Engineer: The target is a bacterial AraC family helix-turn-helix regulatory protein from Bacteroidales: MSSTAYSSTNSTVESNEPVSKVYTYLFNHYKEKITLREIADYVKQNPSALCRYFRQRTDKSIFQCLAEIRVEHACKLLSYSNLSVSQIAYESGYGNVPYFIKQFESVTQHTPKEYRNQIENIK

The starting antibody Fv, numbered sequentially along each chain, is: VH: QVQLVQSGAEVKKPGSSVKVSCKASGYIFSSPPIHWVRQAPGQGLEWMGVINKGEGGADYNQRFKGRVTITADESTSTAYMELSSLRSEDTAVYYCARLGFIYLYLDYWGQGTLVTVSS VL: DIVMTQTPLSLSVTPGQPASISCRSSRSLVTKGGTNYLHWYLQKPGQSPQLLIYKVSNLYIGVPDRFSGSGSGTDFTLKISRVEAEDVGVYYCSQTNINSATFGQGTKLEIK

Modelled complex:
């Protein structure tokens, strides 16, 4: 295991089965529209209970994690392609370009255009 | 959940080549850049190169004078680093590490592969 | 090429006392967008490096809040407010991106 934990407790992996299932669902479906009900059905838990459990275990909401997954994919596309910001939004699972830009800024502290320019300037 | 697992330690003779593998497992985005970094005994970290999916595919530290080749096999989620014309000063632990696109940092590192070059 | 220079290269600290490590880059790390992609890694004895601080001042998940980072441009600092035994190892400042990476020489932290 490539550990990122500063202090080696190692107790969290086995107790994360519902969290692991949520991540599995998100990684398989992030390019599509996702509802909480769909995730809860996959994990076989009540939606409200799942949200509380996930936040308690991860300190993030399920949809914050989804945004990070989508934005990571968008960063890959900005780095490796000449696709427009609009095309990248749709390829990353967003149906609304202004919303994508807000989410991207929230996660990266940059607009998609700024991010692409910085990658080009670092080269 | 995310792991980078490297191939085992190797003992090599001067003049030969070594190829180290780095297999990604767990929930990982496809084809992240994989950096290769080595560390000679008692020394600091030395960047060797990176495999990415941009133009050119791979970028190298010129200190290795074309002796290093970095490749990837997407079907097996495995990156490779090959170092040729080995010298005794190439004795080191060789690491692979994944670049996270959001913050451009190396968040997951392999366990390291000791390569010993001796007669 | 960017050169990262760390000072000191070694320090020995009494447990509970603060520690400070400096990193200087040969060129400004600020891109046109105003971002510093300067990170700190810790390599504990016998382990692979692990990410500690990213983008100058952000603690990676699970890193204790006794760690902090600061700086901009060419001058960056990592501080430990109260050193503990688990903090022993070699600290590296670094800039990494999609096509290159650069590391400082490392700063070895030991307990007196």
């Amino acid at each position: 295991m490539s550990s990122t934990a500063y202090s080696s407790t190692n107790s969290t992996v086995e107790s994360n089965e519902p969290v692991s299932k949520v991540y599995t669902y998100l990684f398989n479906h992030y390019k599509e529209k996702i509802t909480l009900r769909e995730i809860a059905d996959y994990v076989k838990q009540n939606p409200s209970a799942l949200c509380r459990y996930f936040r308690q275990r991860t300190d993030k909401s399920i949809f914050q994690c989804l945004a990070e997954i989508r934005v990571e994919h968008a960063c890959k596309l900005l780095s490796y392609s000449n696709l427009s910001v609009s095309q990248i939004a749709y390829e990353s699972g967003y149906g609304n370009v202004p919303y994508f830009i807000k989410q991207f800024e929230s996660v990266t502290q940059h607009t998609p255009k700024e991010y692409r320019n910085q990658i080009e300037n670092i080269k | 959940q995310v792991q980078l697992v490297q191939s085992g330690a190797e003992v090599k003779k001067p003049g030969s080549s070594v190829k180290v593998s780095c297999k990604a497992s767990g929930y990982i985005f496809s084809s992240p850049p994989i950096h290769w970094v080595r560390q000679a005994p008692g020394q600091g970290l030395e960047w060797m190169g990176v495999i990415n999916k941009g133009e050119g595919g791979a970028d190298y530290n010129q200190r290795f004078k074309g002796r290093v080749t970095i490749t990837a096999d997407e079907s097996t989620s495995t990156a490779y680093m090959e170092l040729s014309s080995l010298r005794s000063e190439d004795t080191a632990v060789y690491y692979c590490a994944r670049l996270g696109f959001i913050y451009l940092y190396l968040d997951y590192w392999g366990q390291g592969t000791l390569v010993t070059v001796s007669s | 090429d960017i050169v990262m220079t760390q000072t000191p290269l070694s320090l020995s600290v009494t447990p509970g006392q603060p520690a400070s490590i400096s990193c200087r880059s040969s060129r400004s790390l600020v891109t046109k967008g105003g971002t510093n992609y300067l990170h700190w890694y810790l390599q504990k004895p016998g382990q692979s490096p692990q990410l500690l601080i990213y983008k100058v001042s952000n603690l990676y998940i699970g890193v204790p809040d006794r760690f902090s980072g600061s700086g901009s441009g060419t001058d960056f600092t990592l501080k430990i407010s109260r050193v503990e035994a688990e903090d022993v190892g070699v600290y590296y400042c670094s800039q990494t991106n999609i096509n290159s990476a650069t590391f400082g020489q490392g700063t070895k932290l030991e307990i007196k």

Analyst: Every structure and binding effect discussed here is predicted, and nothing is measured.

Engineer: Take H:F101D with L:Y37V, where H: and L: mark the binder's heavy and light chains and unprefixed residues are the target's. H:F101, in CDR-H3, packs against E72, C75, K76 and Y80, and its backbone hydrogen-bonds to E72 and Y115. L:Y37, in CDR-L1, bonds to Q118 and touches I122. Is this variant worth pursuing?

Analyst: No, it is predicted to bind far worse, with no reliable pose. Aspartate near E72 may be repelled, and valine cannot make the tyrosine's hydrogen bond. Either swap could be responsible.

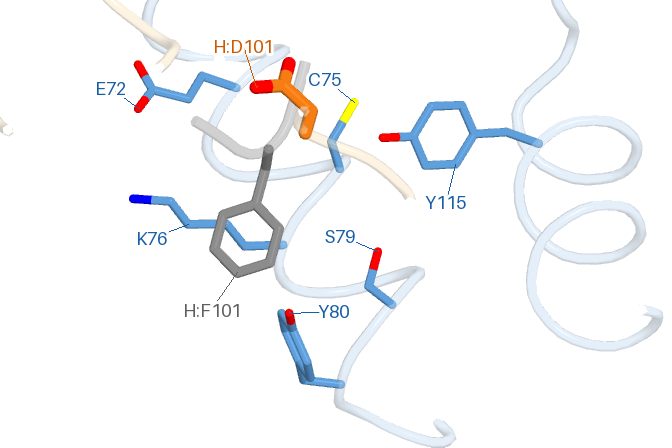
H:F101D with E72, C75, K76 and Y80, showing the old side chain in gray, the new one in orange and target residues in blue. Each close-up shows one of several predicted models, with close polar atoms joined by dashes; the discussion ignores those that don't recur across predictions.

Engineer: H:P33, in CDR-H1, grazes Y80, and H:Y108, in CDR-H3, rests on T4. Does H:P33F with H:Y108R disrupt association?

Analyst: Yes, predicted association weakens. The new phenylalanine packs against Y80, but the arginine only brushes S8 and T9, the pose shifts, and H:F101 loses Y80. The added ring may simply displace an existing contact.

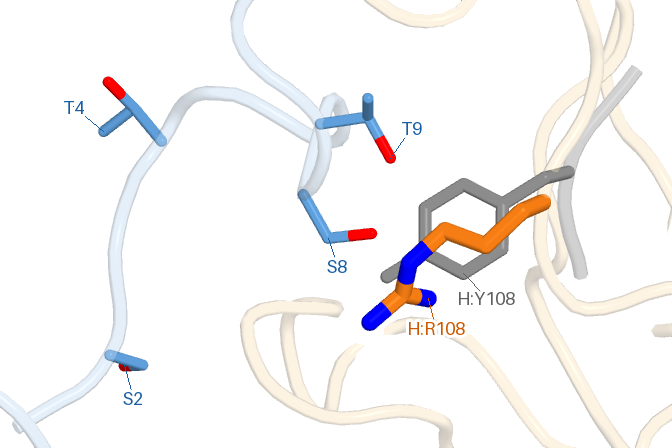
H:Y108R with S2, T4, S8 and T9.

Engineer: In CDR-L3, L:N97 touches I122, while L:I98 lies against I119 and K123. What's the likely effect of L:N97Q with L:I98E?

Analyst: Likely a large loss in binding, and no dependable pose emerges. Glutamate might seem a partner for K123, but it also puts charge against hydrophobic I119. That could be the cost, though the swaps aren't separated.

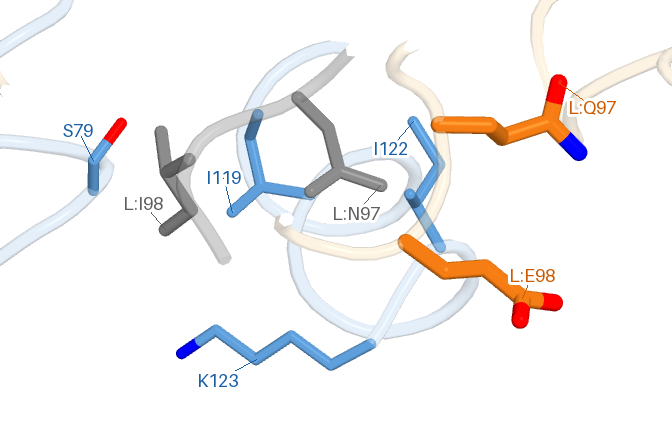
L:N97Q and L:I98E laid onto the earlier pose, with I119, I122 and K123.

Engineer: H:Y27, in CDR-H1, bonds to S20 and packs against F27. H:I102, in CDR-H3, nestles against V71, E72 and V107. Would H:Y27I with H:I102N be worth keeping?

Analyst: No, predicted binding declines steeply, and the complex cannot be placed with confidence. Polar asparagine is plausibly a poor match for two valines, although losing the tyrosine may contribute.

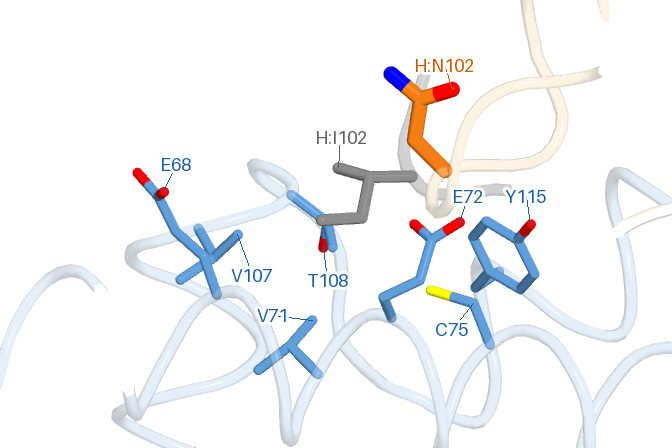
H:I102N laid onto the earlier pose, with V71, E72 and V107.

Engineer: H:N52, in CDR-H2, touches Y80, and L:K32, in CDR-L1, hardly reaches N121. What happens with H:N52K and L:K32R?

Analyst: Binding probably stays level. The lysine still meets Y80 and the arginine hydrogen-bonds to N121, but H:F101 loses its backbone bond to E72. These may offset each other. The starting design remains the baseline.

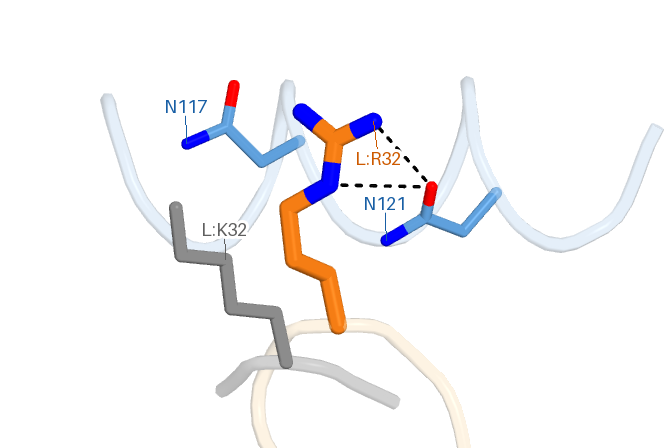
L:K32R with N117 and N121.

Engineer: L:G33, in CDR-L1, makes only glancing contact with H110 and Q118. Assess whether L:G33F damages binding.

Analyst: It doesn't; predicted binding improves, and this becomes the baseline. The ring packs against E114 and Q118, one helical turn apart, probably covering surface that glycine leaves bare. Even polar residues like these have methylene groups for a ring to rest on. Elsewhere, H:E55 gains contact with Y80.

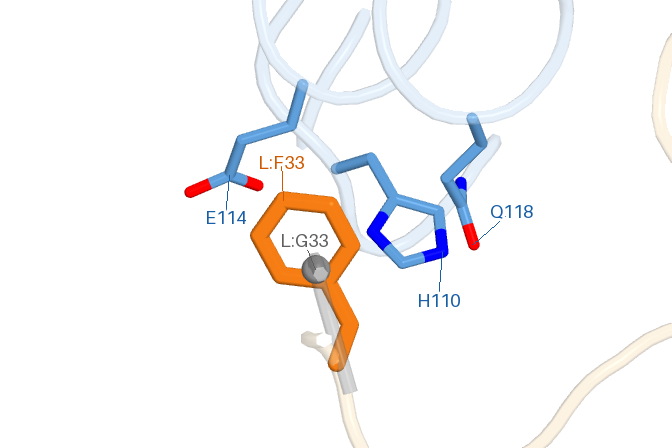
L:G33F with H110, E114 and Q118.

Engineer: Back at L:N97, which lies against I122, is L:N97R worth pursuing?

Analyst: Not for binding; the prediction is essentially unchanged. Arginine keeps that packing and adds a hydrogen bond to the backbone of I122, while H:N52 loses one to Y80. A bond so near the target's chain end may be worth little, since water competes for it.

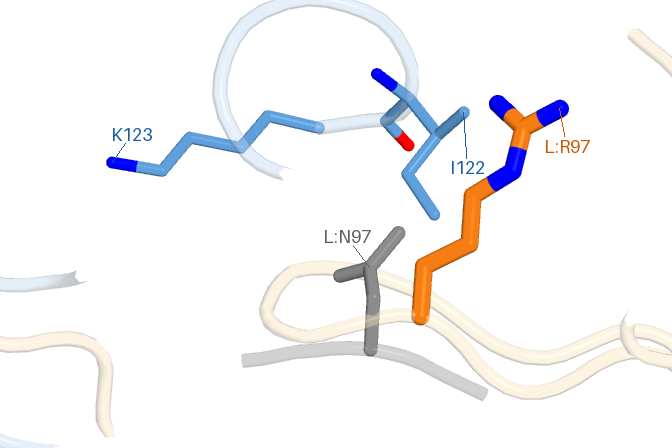
L:N97R with I122 and K123.

Engineer: H:S31, in CDR-H1, just brushes K76, and H:G100, in CDR-H3, does the same to E72. Does H:S31D with H:G100F disrupt association?

Analyst: Yes, modelled association suffers. The aspartate still hardly meets K76. The phenylalanine packs against E72, but H:I102 loses a backbone bond that it makes to E72 in the baseline. The ring may crowd the loop, though the pair leaves that uncertain.

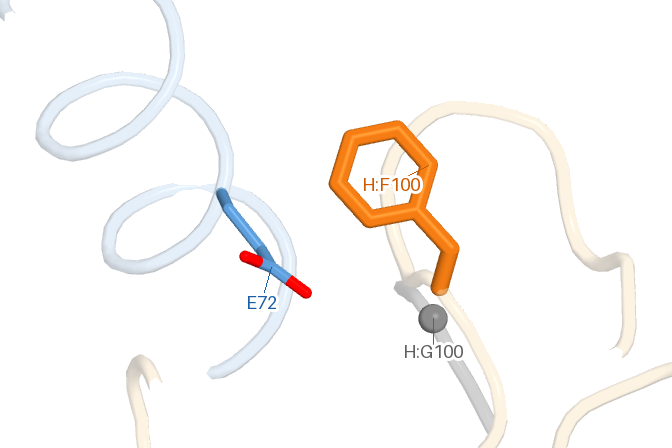
H:G100F with E72.

Engineer: Besides that backbone bond, H:I102 packs against V71, E72 and V107. What's the likely effect of H:I102H alone?

Analyst: Likely a large loss in binding, with no trustworthy pose. This time a single swap is responsible. As with the earlier asparagine, a polar side chain replaces isoleucine, which suggests that the valine patch needs a nonpolar partner of the right shape.

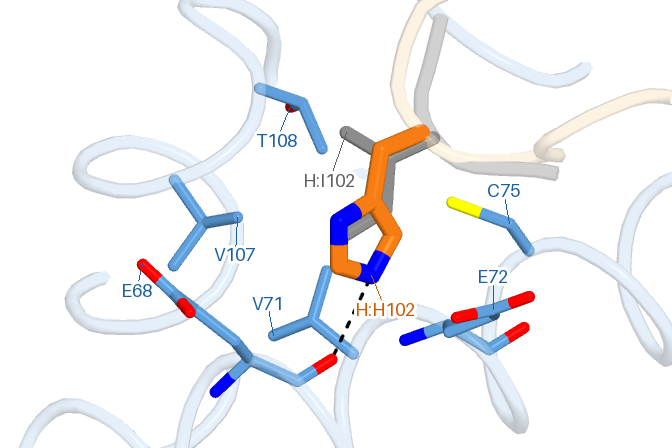
H:I102H with V71, E72 and V107.

Engineer: In the baseline, H:Y27 packs against F27. Would H:Y27W be worth keeping?

Analyst: Not especially; computed binding barely changes. Tryptophan reaches Y23 as well as F27, while L:I98 loses contact with Y80. Either aromatic seems adequate here, so we keep tyrosine.

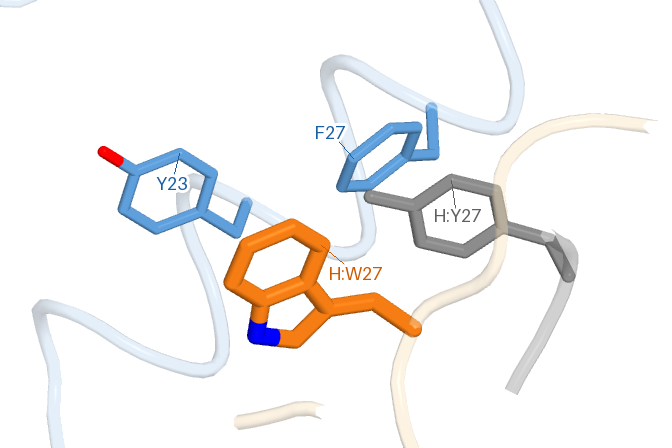
H:Y27W with Y23 and F27, the old binder laid onto the new pose.

Engineer: H:E55, in CDR-H2, touches Y80. H:F101 still packs against E72, C75, K76 and Y80, with backbone bonds to E72 and Y115. What happens with H:E55L and H:F101V?

Analyst: Binding probably deteriorates. The leucine meets K76 and Y80, but the valine packs only against E72 and C75 and retains just the Y115 bond. H:I102 also loses its bond to E72. Valine may be too short for this site, although its effect isn't isolated.

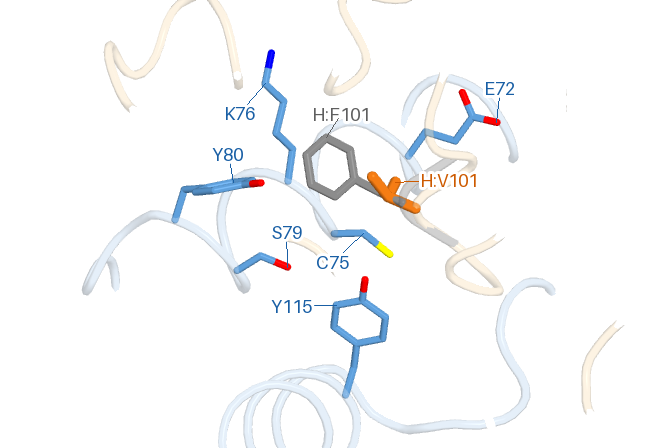
H:F101V with E72, C75, K76, Y80 and Y115.

Engineer: H:Y103, in CDR-H3, hydrogen-bonds to the backbone of V107, and L:F33 lies on E114 and Q118. Assess whether H:Y103N with L:F33Y damages binding.

Analyst: It doesn't; predicted binding improves, and both swaps enter the baseline. The new tyrosine keeps the ring's contacts and adds packing and a hydrogen bond with N117. The asparagine makes no lasting target contact, but neighboring H:I102 gains T108. A hydroxyl suiting this polar helix face is an appealing explanation, yet either swap could contribute.

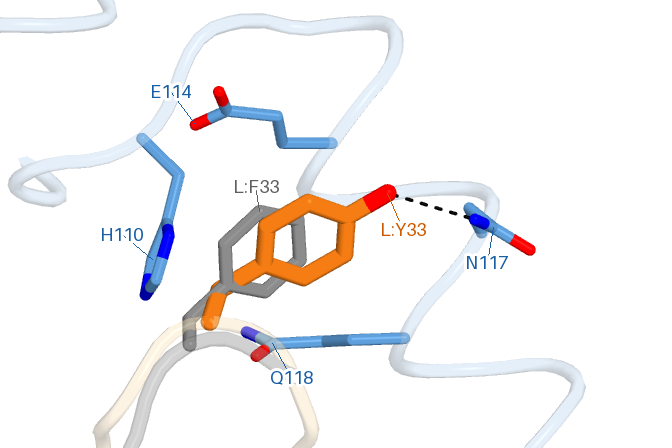
L:F33Y with E114, N117 and Q118.

Engineer: H:S31 still only skims K76, and L:I61, in CDR-L2, shares a backbone-to-backbone hydrogen bond with A5. Is H:S31G with L:I61V worth pursuing?

Analyst: Not for binding; it is predicted to be about the same, so the baseline stands. Glycine stays at the fringe of K76, and valine packs against T4 in place of the A5 bond. The target's N-terminal tail may be pliable enough to accept either arrangement.

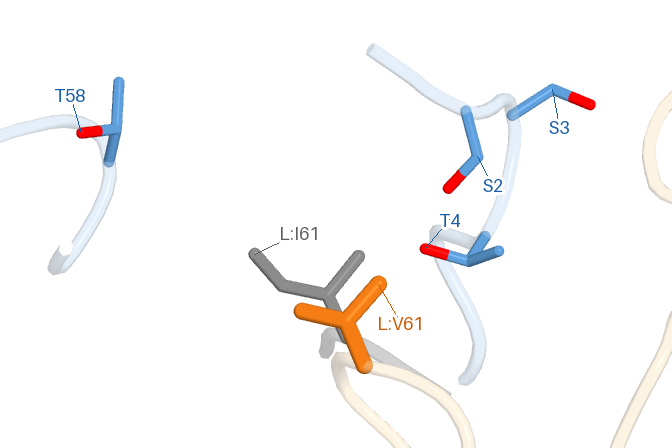
L:I61V with S2, S3, T4 and T58.

Engineer: Now H:S31D with H:F101L. The serine is barely at K76, while the phenylalanine has its four packing partners and both backbone bonds. Does the pair disrupt association?

Analyst: No, predicted association strengthens, making this the baseline. Leucine gives up Y80 but keeps E72, C75, K76 and both backbone bonds, so it may supply the reach that valine lacks. Aspartate now packs against H73 and hydrogen-bonds to it. H:I28 gains F27 and Y30 as H:Y27 loses its packing, and H:K53 gains a backbone bond to K76.

Neither swap can take sole credit, and H:S31D also appears in the weaker variant with H:G100F. H:I102 loses its E72 bond here too, so that loss alone is unlikely to explain the earlier declines.

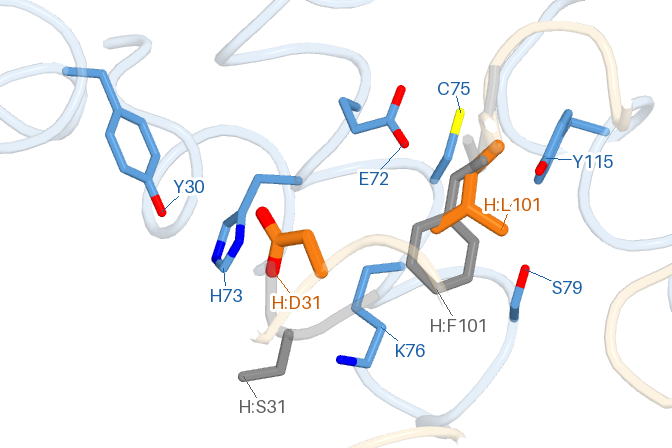
H:F101L and H:S31D with E72, H73, C75, K76 and Y115.

Engineer: H:G100 remains at the edge of E72. What's the likely effect of H:G100S?

Analyst: Likely no real change. Serine hardly touches E72 either, though H:P32 gains contact with it. A small side chain seems to be tolerated without adding anything, so glycine stays.

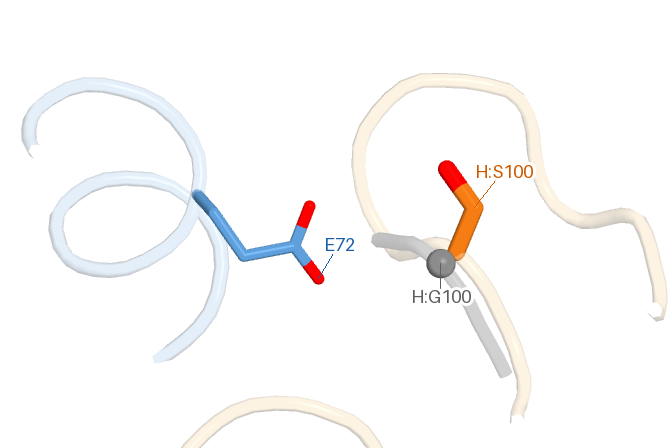
H:G100S with E72.

Engineer: Which design comes out best overall?

Analyst: The one carrying H:S31D, H:F101L, H:Y103N and L:G33Y. It is predicted to bind far better than the start, with a confidently modelled interface: VH: QVQLVQSGAEVKKPGSSVKVSCKASGYIFSDPPIHWVRQAPGQGLEWMGVINKGEGGADYNQRFKGRVTITADESTSTAYMELSSLRSEDTAVYYCARLGLINLYLDYWGQGTLVTVSS VL: DIVMTQTPLSLSVTPGQPASISCRSSRSLVTKYGTNYLHWYLQKPGQSPQLLIYKVSNLYIGVPDRFSGSGSGTDFTLKISRVEAEDVGVYYCSQTNINSATFGQGTKLEIK

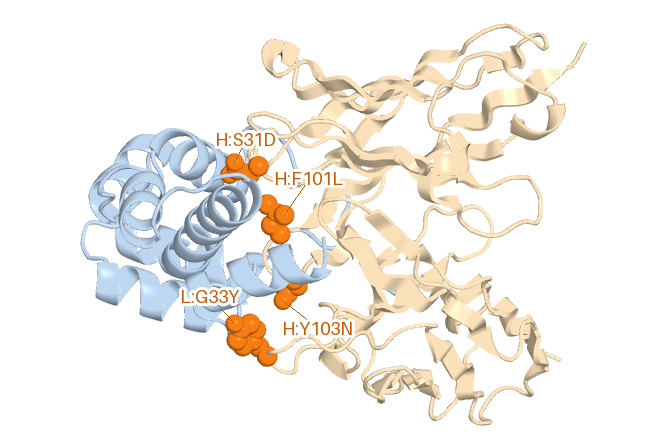
The final complex, with the target in pale blue, the binder in pale orange and side chains that differ from the start as orange spheres.

Engineer: What does this target want from a binder?

Analyst: The predictions favor nonpolar CDR-H3 side chains against its helices. That means isoleucine at H:102 by V107 and T108, and leucine or phenylalanine at H:101 along E72, C75 and K76, with backbone bonds to E72 and Y115. They also favor an aromatic at L:33 over E114 and Q118, with tyrosine reaching N117. In the best design, aspartate at H:31 meets H73.

Other contacts persist without being tested singly: L:Y37 bonds to Q118, H:L104 and L:I98 cover I119, and light-chain framework residues surround Y6.

The predictions argue most clearly against a polar residue at H:102. From paired swaps, they also caution against aspartate or valine at H:101, bulk at H:33 or H:100, arginine at H:108, valine at L:37 and glutamate at L:98. Extra contacts from H:27, L:32 or L:97 bring no evident predicted gain.